# Side-chain replacements in a minibinder against a ProQ/FINO family protein

The target was a ProQ/FINO family protein from Ancylobacter, possibly a single domain of it.

Target sequence: MSETAPSPVVQDPAVLERRRRAQRKRDRKRAMVVRDILAERFPRCFMPKGEPKLPLKIGIYNDIKAAAPDIGGRRLFLALRDYTTGGTYLAAMREGADRIGLDGWPDGKVSAEQAADAQRRLRGKSRRISRDNVDDQDRAA

Starting minibinder, 65 residues: MSEELRAIEDYAMDQLMAARSMEEFDRVMRRLARKYGRKSPEIGRELYAFMVRDREEVEETRQFF

The site was largely helical and rich in basic residues, with target Lys65, Arg74, Arg81, Arg99 and Arg121 alongside the less polar Tyr61, Phe77, Leu80 and Met93. The binder met it with helix 1, helix 3 and its C-terminal residue. All structures and binding changes here were predicted by a computational model, and none was measured.

## 1. Asp14 to Lys and Asp54 to Trp

Introducing these replacements into the starting binder lowered its predicted affinity. Asp14, in helix 1, had formed a salt bridge with target Lys65 and a hydrogen bond to target Tyr61. Asp54, in helix 3, had paired with target Arg74. The variant could not be placed reliably, perhaps because it gave up acids facing a basic surface.

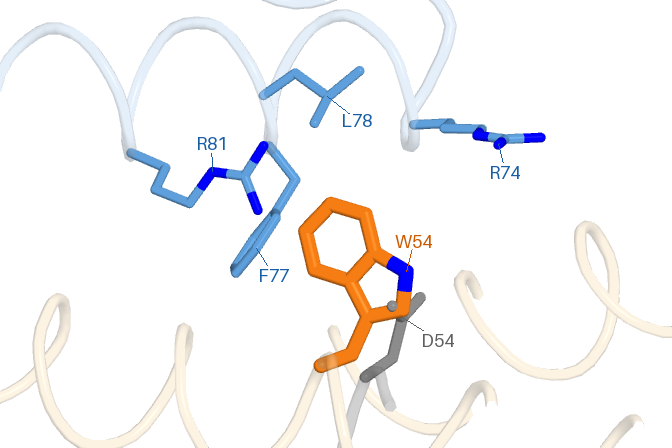
Binder Asp54 to Trp, with the old side chain in gray, the new one in orange, and target Arg74, Phe77, Leu78 and Arg81 in blue. Here and below, any dashes link polar atoms that lie close in one sampled model; the discussion ignores those that don't recur across predictions.

## 2. Met13 to Gly and Val58 to Ile

In the modelled complex, this pair was an affinity-reducing change. Met13, in helix 1, had rested against target Tyr61, Gly73, Arg74 and Phe77, while binder Val58 met the same Phe77 from helix 3. The new binding geometry was uncertain. Glycine removes packing surface and can loosen a helix, though the isoleucine may also have mattered.

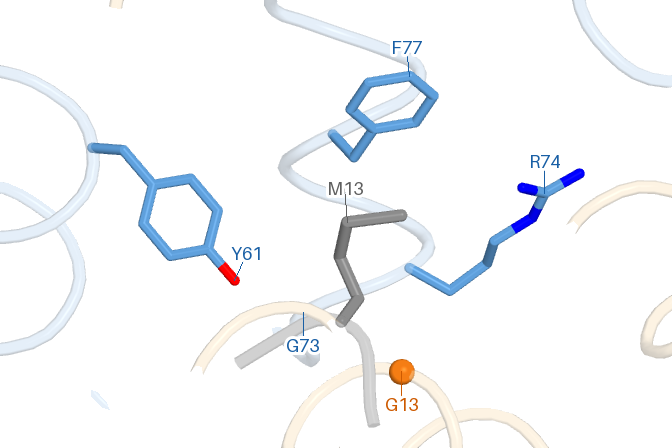
Binder Met13 to Gly, with target Tyr61, Gly73, Arg74 and Phe77.

## 3. Met17 to Gly and Glu57 to Thr

Relative to the running best, still the starting design, predicted binding deteriorated sharply. Met17, in helix 1, had lain against target Tyr61 and Phe77. Glu57, in helix 3, had touched target Phe77 and formed a salt bridge with target Arg81. No dependable complex emerged, plausibly because packing and charge pairing were removed together.

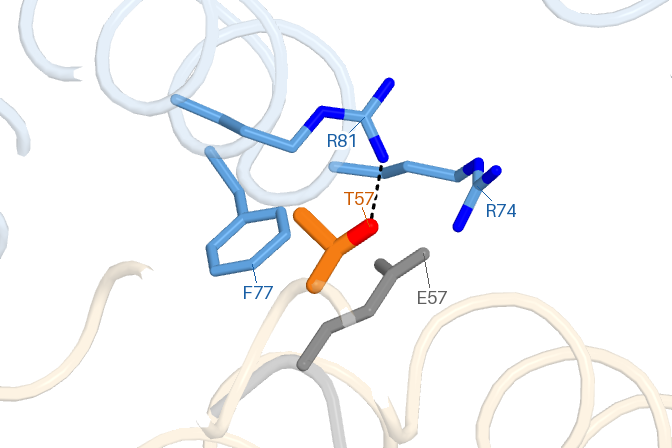
Binder Glu57 to Thr, with target Arg74, Phe77 and Arg81.

## 4. Gln63 to Pro

Given Gln63 to Pro, the variant was expected to surpass the running best, and it was carried forward. This position, near the end of helix 3, kept its backbone hydrogen bond to target Arg99. Binder Glu57 gained a salt bridge with target Arg74, and binder Thr61 settled against target Arg81. Proline restricts the backbone and may have steadied the C-terminus in a useful shape.

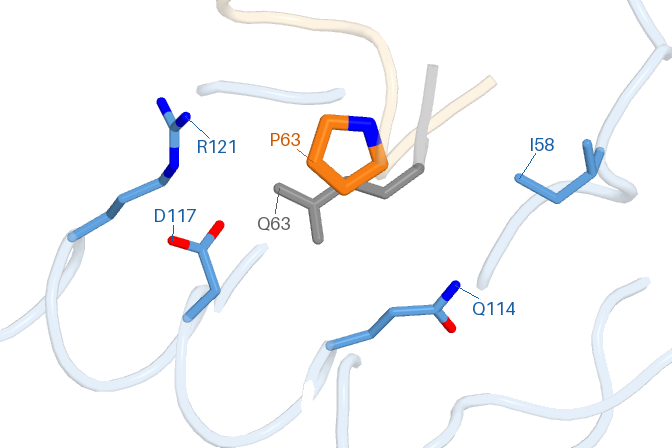
Binder Gln63 to Pro, with target Ile58, Gln114, Asp117 and Arg121.

## 5. Val58 to Ala

Against the target, Val58 to Ala made for a worse predicted binder. Valine had packed against target Phe77, which alanine only grazed, and binder Asp10 lost a salt bridge with target Arg75. A methyl group was probably too small to cover the aromatic ring.

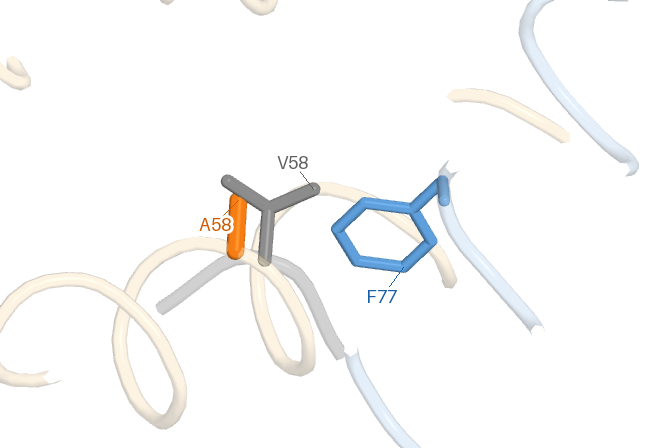
Binder Val58 to Ala, with target Phe77.

## 6. Arg6 to Gln and Met17 to Val

Introducing these helix 1 replacements lowered the computed affinity. Arg6 had sat near the like charge of target Arg75, whereas glutamine packed there and hydrogen-bonded to target Arg30. Binder Val17 kept contact with target Tyr61 but no longer reached Phe77. That loss may have outweighed any relief of repulsion.

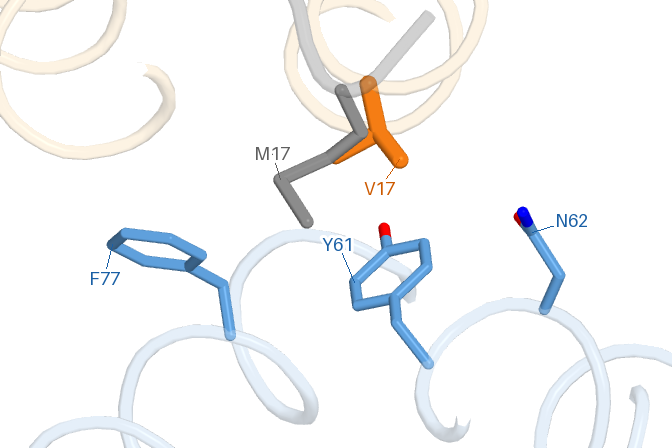
Binder Met17 to Val, with target Tyr61, Asn62 and Phe77.

## 7. Arg62 to Gln

With Arg62 to Gln, modelled binding deteriorated relative to the running best. This helix 3 arginine had only brushed target Ile58, and glutamine made no lasting contact. The distant salt bridge between binder Asp10 and target Arg75 disappeared, but the local contacts did not explain the result.

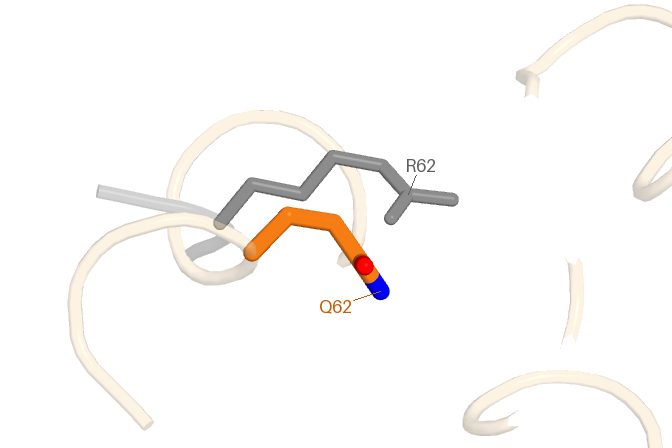
Binder Arg62 to Gln, with no target residue near enough to be drawn.

## 8. Glu9 to Leu and Asp10 to Gln

Given these replacements, the variant was expected to fall far short of the running best. In helix 1, Glu9 had leaned on target Arg74. Binder Asp10 had nestled against target Gly72 and Gly73, hydrogen-bonded to the backbone of Gly73 and Arg74, and paired with Arg75. No clear binding mode remained, suggesting that this patch favored at least one of the acids.

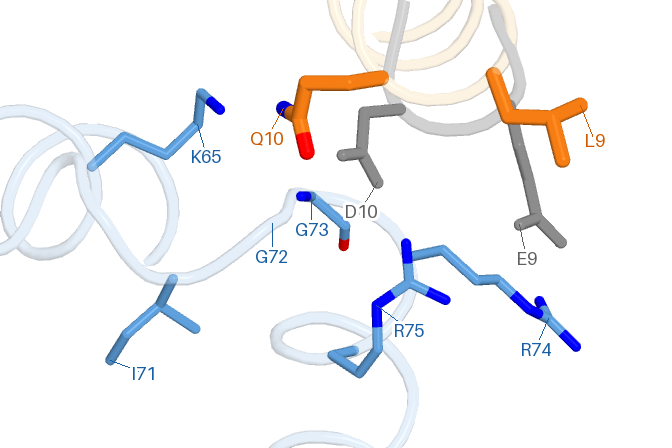
Binder Glu9 to Leu and Asp10 to Gln, overlaid on the earlier design's pose, with target Gly72, Gly73, Arg74 and Arg75.

## 9. Glu57 to Arg and Phe65 to Arg

These arginines made for a much worse binder in the prediction. Glu57 had paired with target Arg74 and Arg81. The binder's terminal Phe65 had sat among target Phe77, Leu80, Arg81 and Thr84, its backbone hydrogen-bonded to that of Gly59. The variant's placement was unresolved, and both charge repulsion and the missing ring were plausible causes.

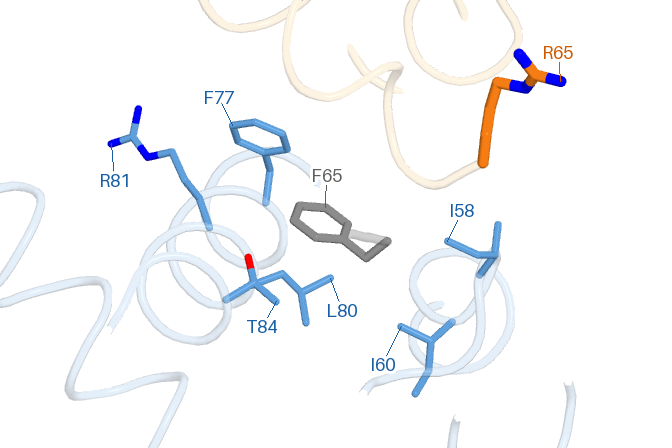
Binder Phe65 to Arg, overlaid on the earlier design's pose, with target Phe77, Leu80, Arg81 and Thr84.

## 10. Glu9 to Lys and Pro63 to Leu

Introducing this pair greatly lowered predicted affinity and left no trustworthy arrangement of the complex. Lysine put a positive charge at a position that had touched target Arg74. Leucine removed proline's constraint where the binder backbone had bonded to target Arg99. Either could have contributed.

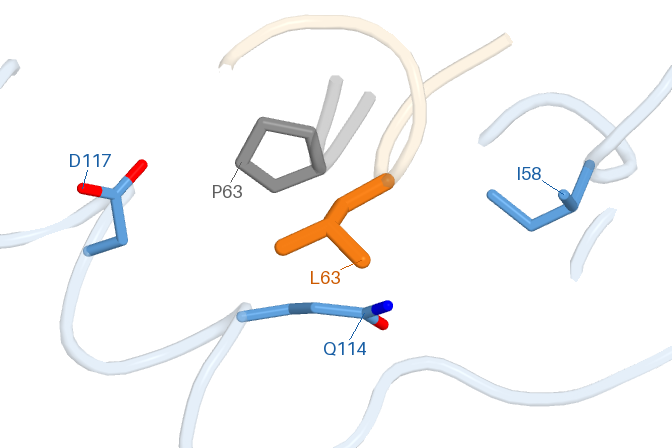
Binder Pro63 to Leu, with target Ile58, Gln114 and Asp117.

## 11. Val58 to Ile and Phe65 to Asn

For the modelled complex, this was a strongly affinity-reducing change, and the binder found no convincing position. A small polar asparagine seemed a poor substitute for a ring lying against target Phe77 and Leu80. However, Val58 to Ile had also appeared in variant 2, so the loss could not be assigned to binder position 65 alone.

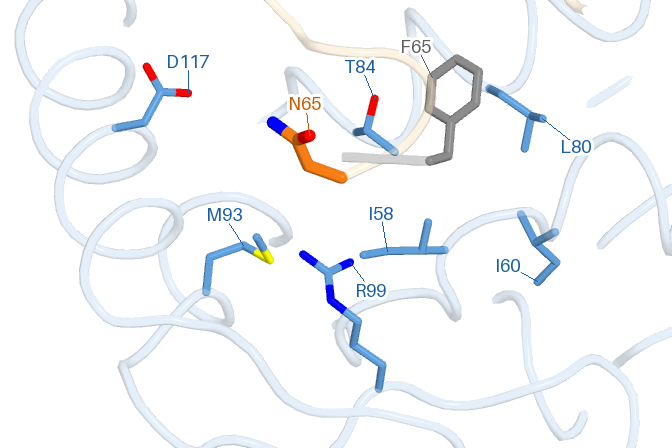
Binder Phe65 to Asn, with target Ile58, Ile60, Leu80 and Thr84.

## 12. Met29 to Phe and Phe64 to Tyr

Relative to the running best, predicted binding improved, and both replacements were kept. Position 29, in helix 2, had no persistent target contact before or after. Phe64, at the end of helix 3, had packed against target Thr84, Leu90, Met93 and Arg121.

Tyrosine retained that packing, extended it to target Tyr89 and Ala118, and hydrogen-bonded to Asp117, Arg121 and the Ala118 backbone. Binder Asp10 lost its salt bridge with target Arg75. A hydroxyl finding polar partners beside a nonpolar pocket was the likelier source of the gain, although binder Phe29 could have acted through the fold.

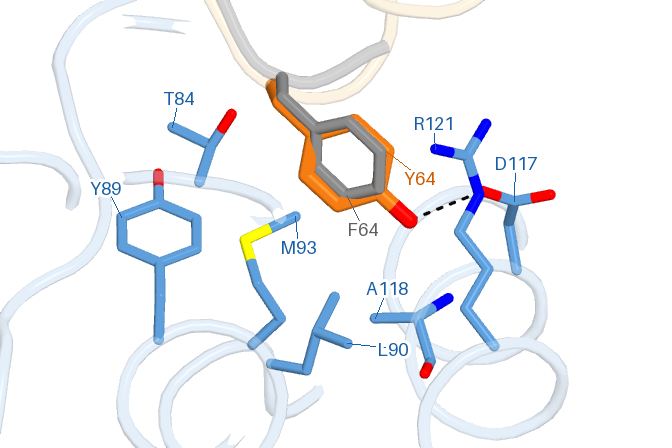
Binder Phe64 to Tyr, with target Tyr89, Met93, Asp117, Ala118 and Arg121.

## 13. Tyr64 to Phe and Phe65 to Tyr

Given this exchange, the variant was expected to fall well below the running best, and its docking was uncertain. The hydroxyl left binder position 64, where it had polar partners such as target Asp117, for position 65, which had faced target Phe77 and Leu80. The neighboring aromatic positions appeared to need different chemistry.

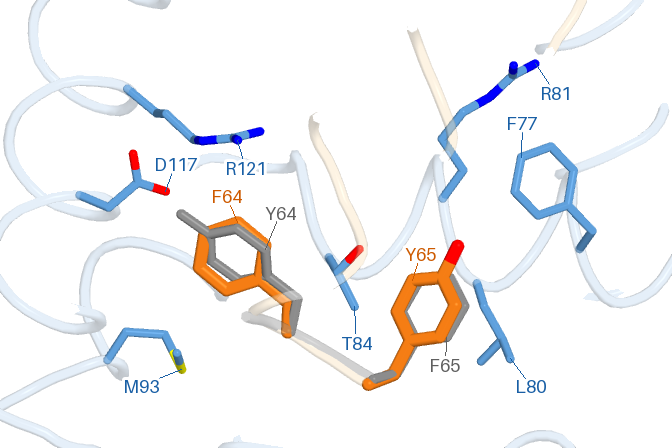
Binder Tyr64 to Phe and Phe65 to Tyr, with target Phe77, Leu80, Thr84, Asp117 and Arg121.

## 14. Glu9 to Asp and Tyr64 to Phe

Against the target, this pair made for a worse predicted binder. Asp9 gained a salt bridge with target Arg74, but binder Glu57 lost its own, and binder Met13 and Met17 also gave up contacts. Binder Phe64 kept most of the ring's packing without the hydrogen bonds to target Asp117, Ala118 and Arg121. This supported a role for the hydroxyl without isolating it.

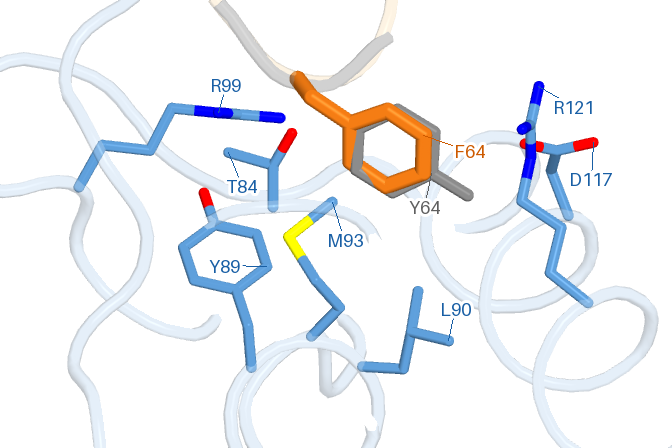
Binder Tyr64 to Phe, with target Tyr89, Met93, Asp117 and Arg121.

## 15. Asp10 to Tyr

Introducing Asp10 to Tyr alone lowered the computed affinity steeply, and no well-defined complex remained. Aspartate had fitted against target Gly72 and Gly73 while hydrogen-bonding to the backbone of Gly73 and Arg74. A short carboxylate suits the exposed amides at the start of a helix, and a bulky ring probably could not take over that role.

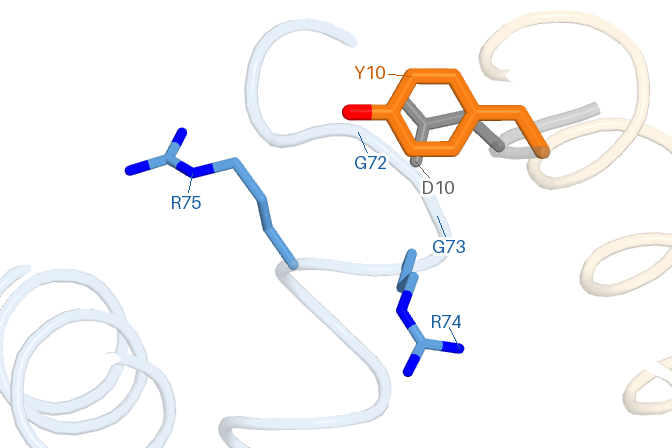
Binder Asp10 to Tyr, with target Gly72, Gly73, Arg74 and Arg75.

## 16. Tyr64 to Thr

For the binder in complex with the target, Tyr64 to Thr was predicted to be strongly affinity-reducing. Threonine touched only target Thr84, giving up the remaining packing and the hydrogen bonds. New backbone bonds from binder Phe65 to target Ile60 and Tyr61 did not compensate. The pocket apparently needed a large side chain to fill it.

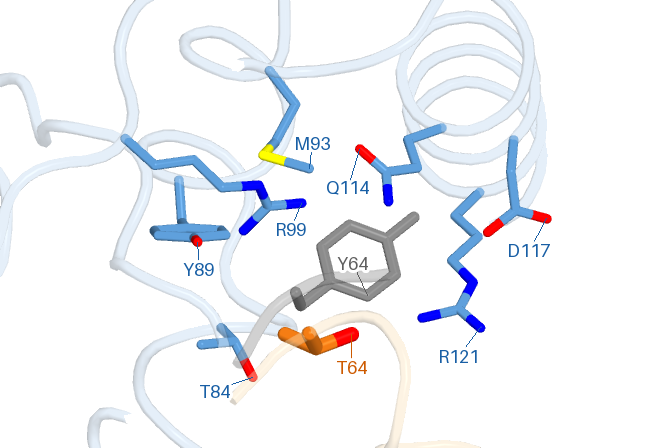
Binder Tyr64 to Thr, with target Thr84, Tyr89, Met93, Asp117 and Arg121.

## 17. Ala7 to Arg and Asp54 to Ile

Modelled binding improved relative to the running best, and both replacements were carried forward. Position 7, in helix 1, held no stable target contact in either form. Isoleucine at position 54 traded a salt bridge with target Arg74 for packing against target Phe77.

The surroundings of target Arg74 also changed. It paired with binder Glu9 and no longer lay near binder Arg53, although it left Met13 and approached Arg6 on the binder. Added nonpolar cover for target Phe77 was a reasonable explanation, but neither replacement was tested alone.

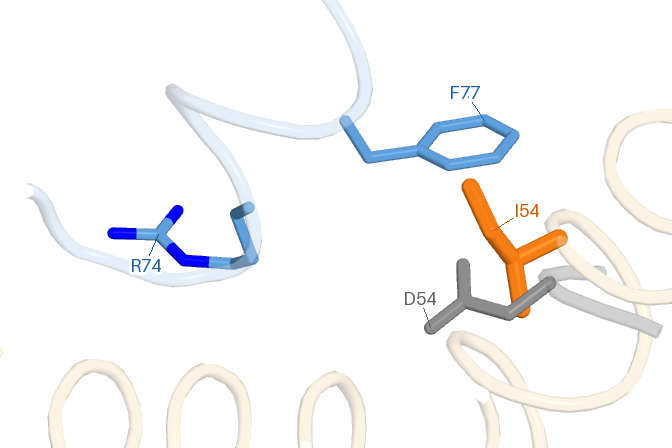
Binder Asp54 to Ile, with target Arg74 and Phe77.

## 18. Tyr11 to Asp and Glu57 to Met

Given these replacements, the variant was expected to roughly equal the running best, and it was not adopted. Position 11, in helix 1, made no sustained target contact either way. Met57 lost the salt bridge to target Arg81 but lay against both that residue and target Phe77, while binder Met13 regained target Tyr61. Packing may have offset the missing charge pair.

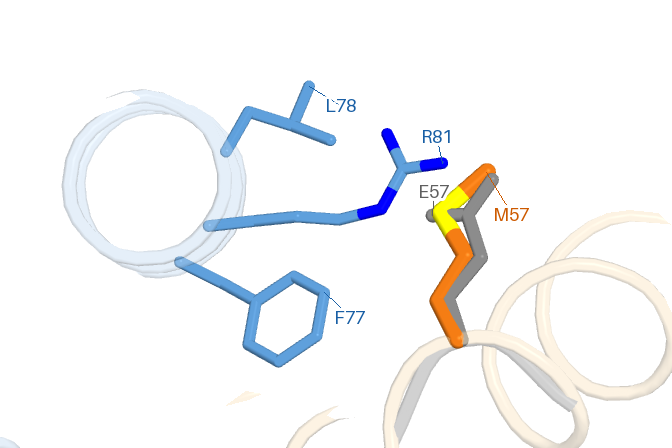
Binder Glu57 to Met, with target Phe77, Leu78 and Arg81.

## 19. Met17 to Tyr and Thr61 to Ile

Against the target, this pair made for a far worse predicted binder. Tyr17 kept target Tyr61 and Phe77, reached Gly73 and hydrogen-bonded to Arg74. Binder Ile61, in helix 3, touched target Phe77 as well as Arg81. Meanwhile, binder Arg6 and Glu9 lost their packing against target Arg74. Crowding was possible, but the contacts did not account for so large a drop.

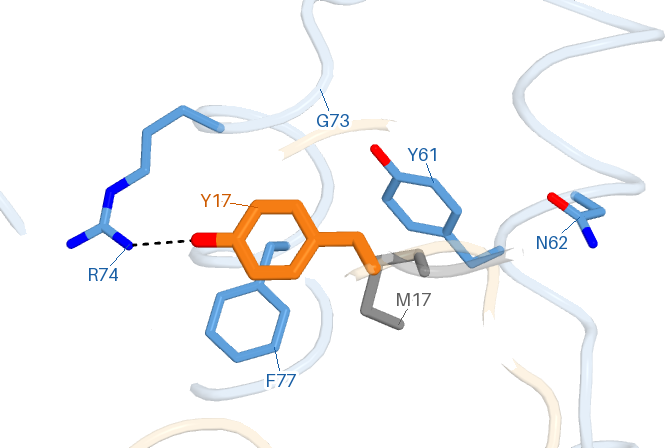
Binder Met17 to Tyr, with target Tyr61, Asn62, Gly73, Arg74 and Phe77.

## The final design

Variant 17 was the overall best, with predicted binding far better than that of the starting design and a confidently modelled interface. It carried Ala7 to Arg, Met29 to Phe, Asp54 to Ile, Gln63 to Pro and Phe64 to Tyr.

Final sequence: MSEELRRIEDYAMDQLMAARSMEEFDRVFRRLARKYGRKSPEIGRELYAFMVRIREEVEETRPYF

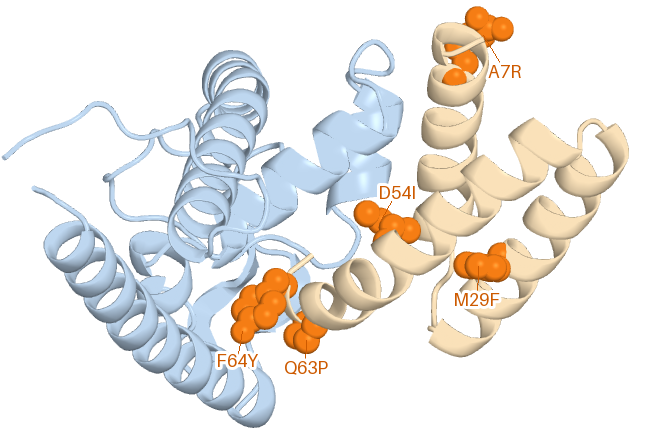
The whole final complex, with the target in pale blue, the binder in pale orange, and side chains that differ from the start as orange spheres.

## What this target wants from a binder

At the binder's C-terminus, the predictions favored Pro63, Tyr64 and Phe65. Proline probably set the backbone near target Arg99. Tyrosine combined packing against target Tyr89, Leu90 and Met93 with a hydrogen bond to Asp117, and phenylalanine lay against target Phe77 and Leu80.

Around target Phe77, they favored medium-sized nonpolar side chains: binder Met13, Met17, Ile54 and Val58, of which only Val58 was tested alone. Binder position 57 appeared to accept glutamate or methionine, both long enough to reach target Arg81.

Along helix 1, they favored acids, most clearly binder Asp10 against the backbone of target Gly73 and Arg74. Support for binder Glu9 and Asp14, facing target Arg74 and Lys65 respectively, came only from paired replacements.

The predictions argued against shrinking binder positions 58 or 64 and against a bulky ring at 10. Less directly, they disfavored positive charge at 9, 14 or 57, short side chains at 13 or 17, and polar groups at 65. Adding bulk at 17 and 61 together was also disfavored, despite the new contacts it made.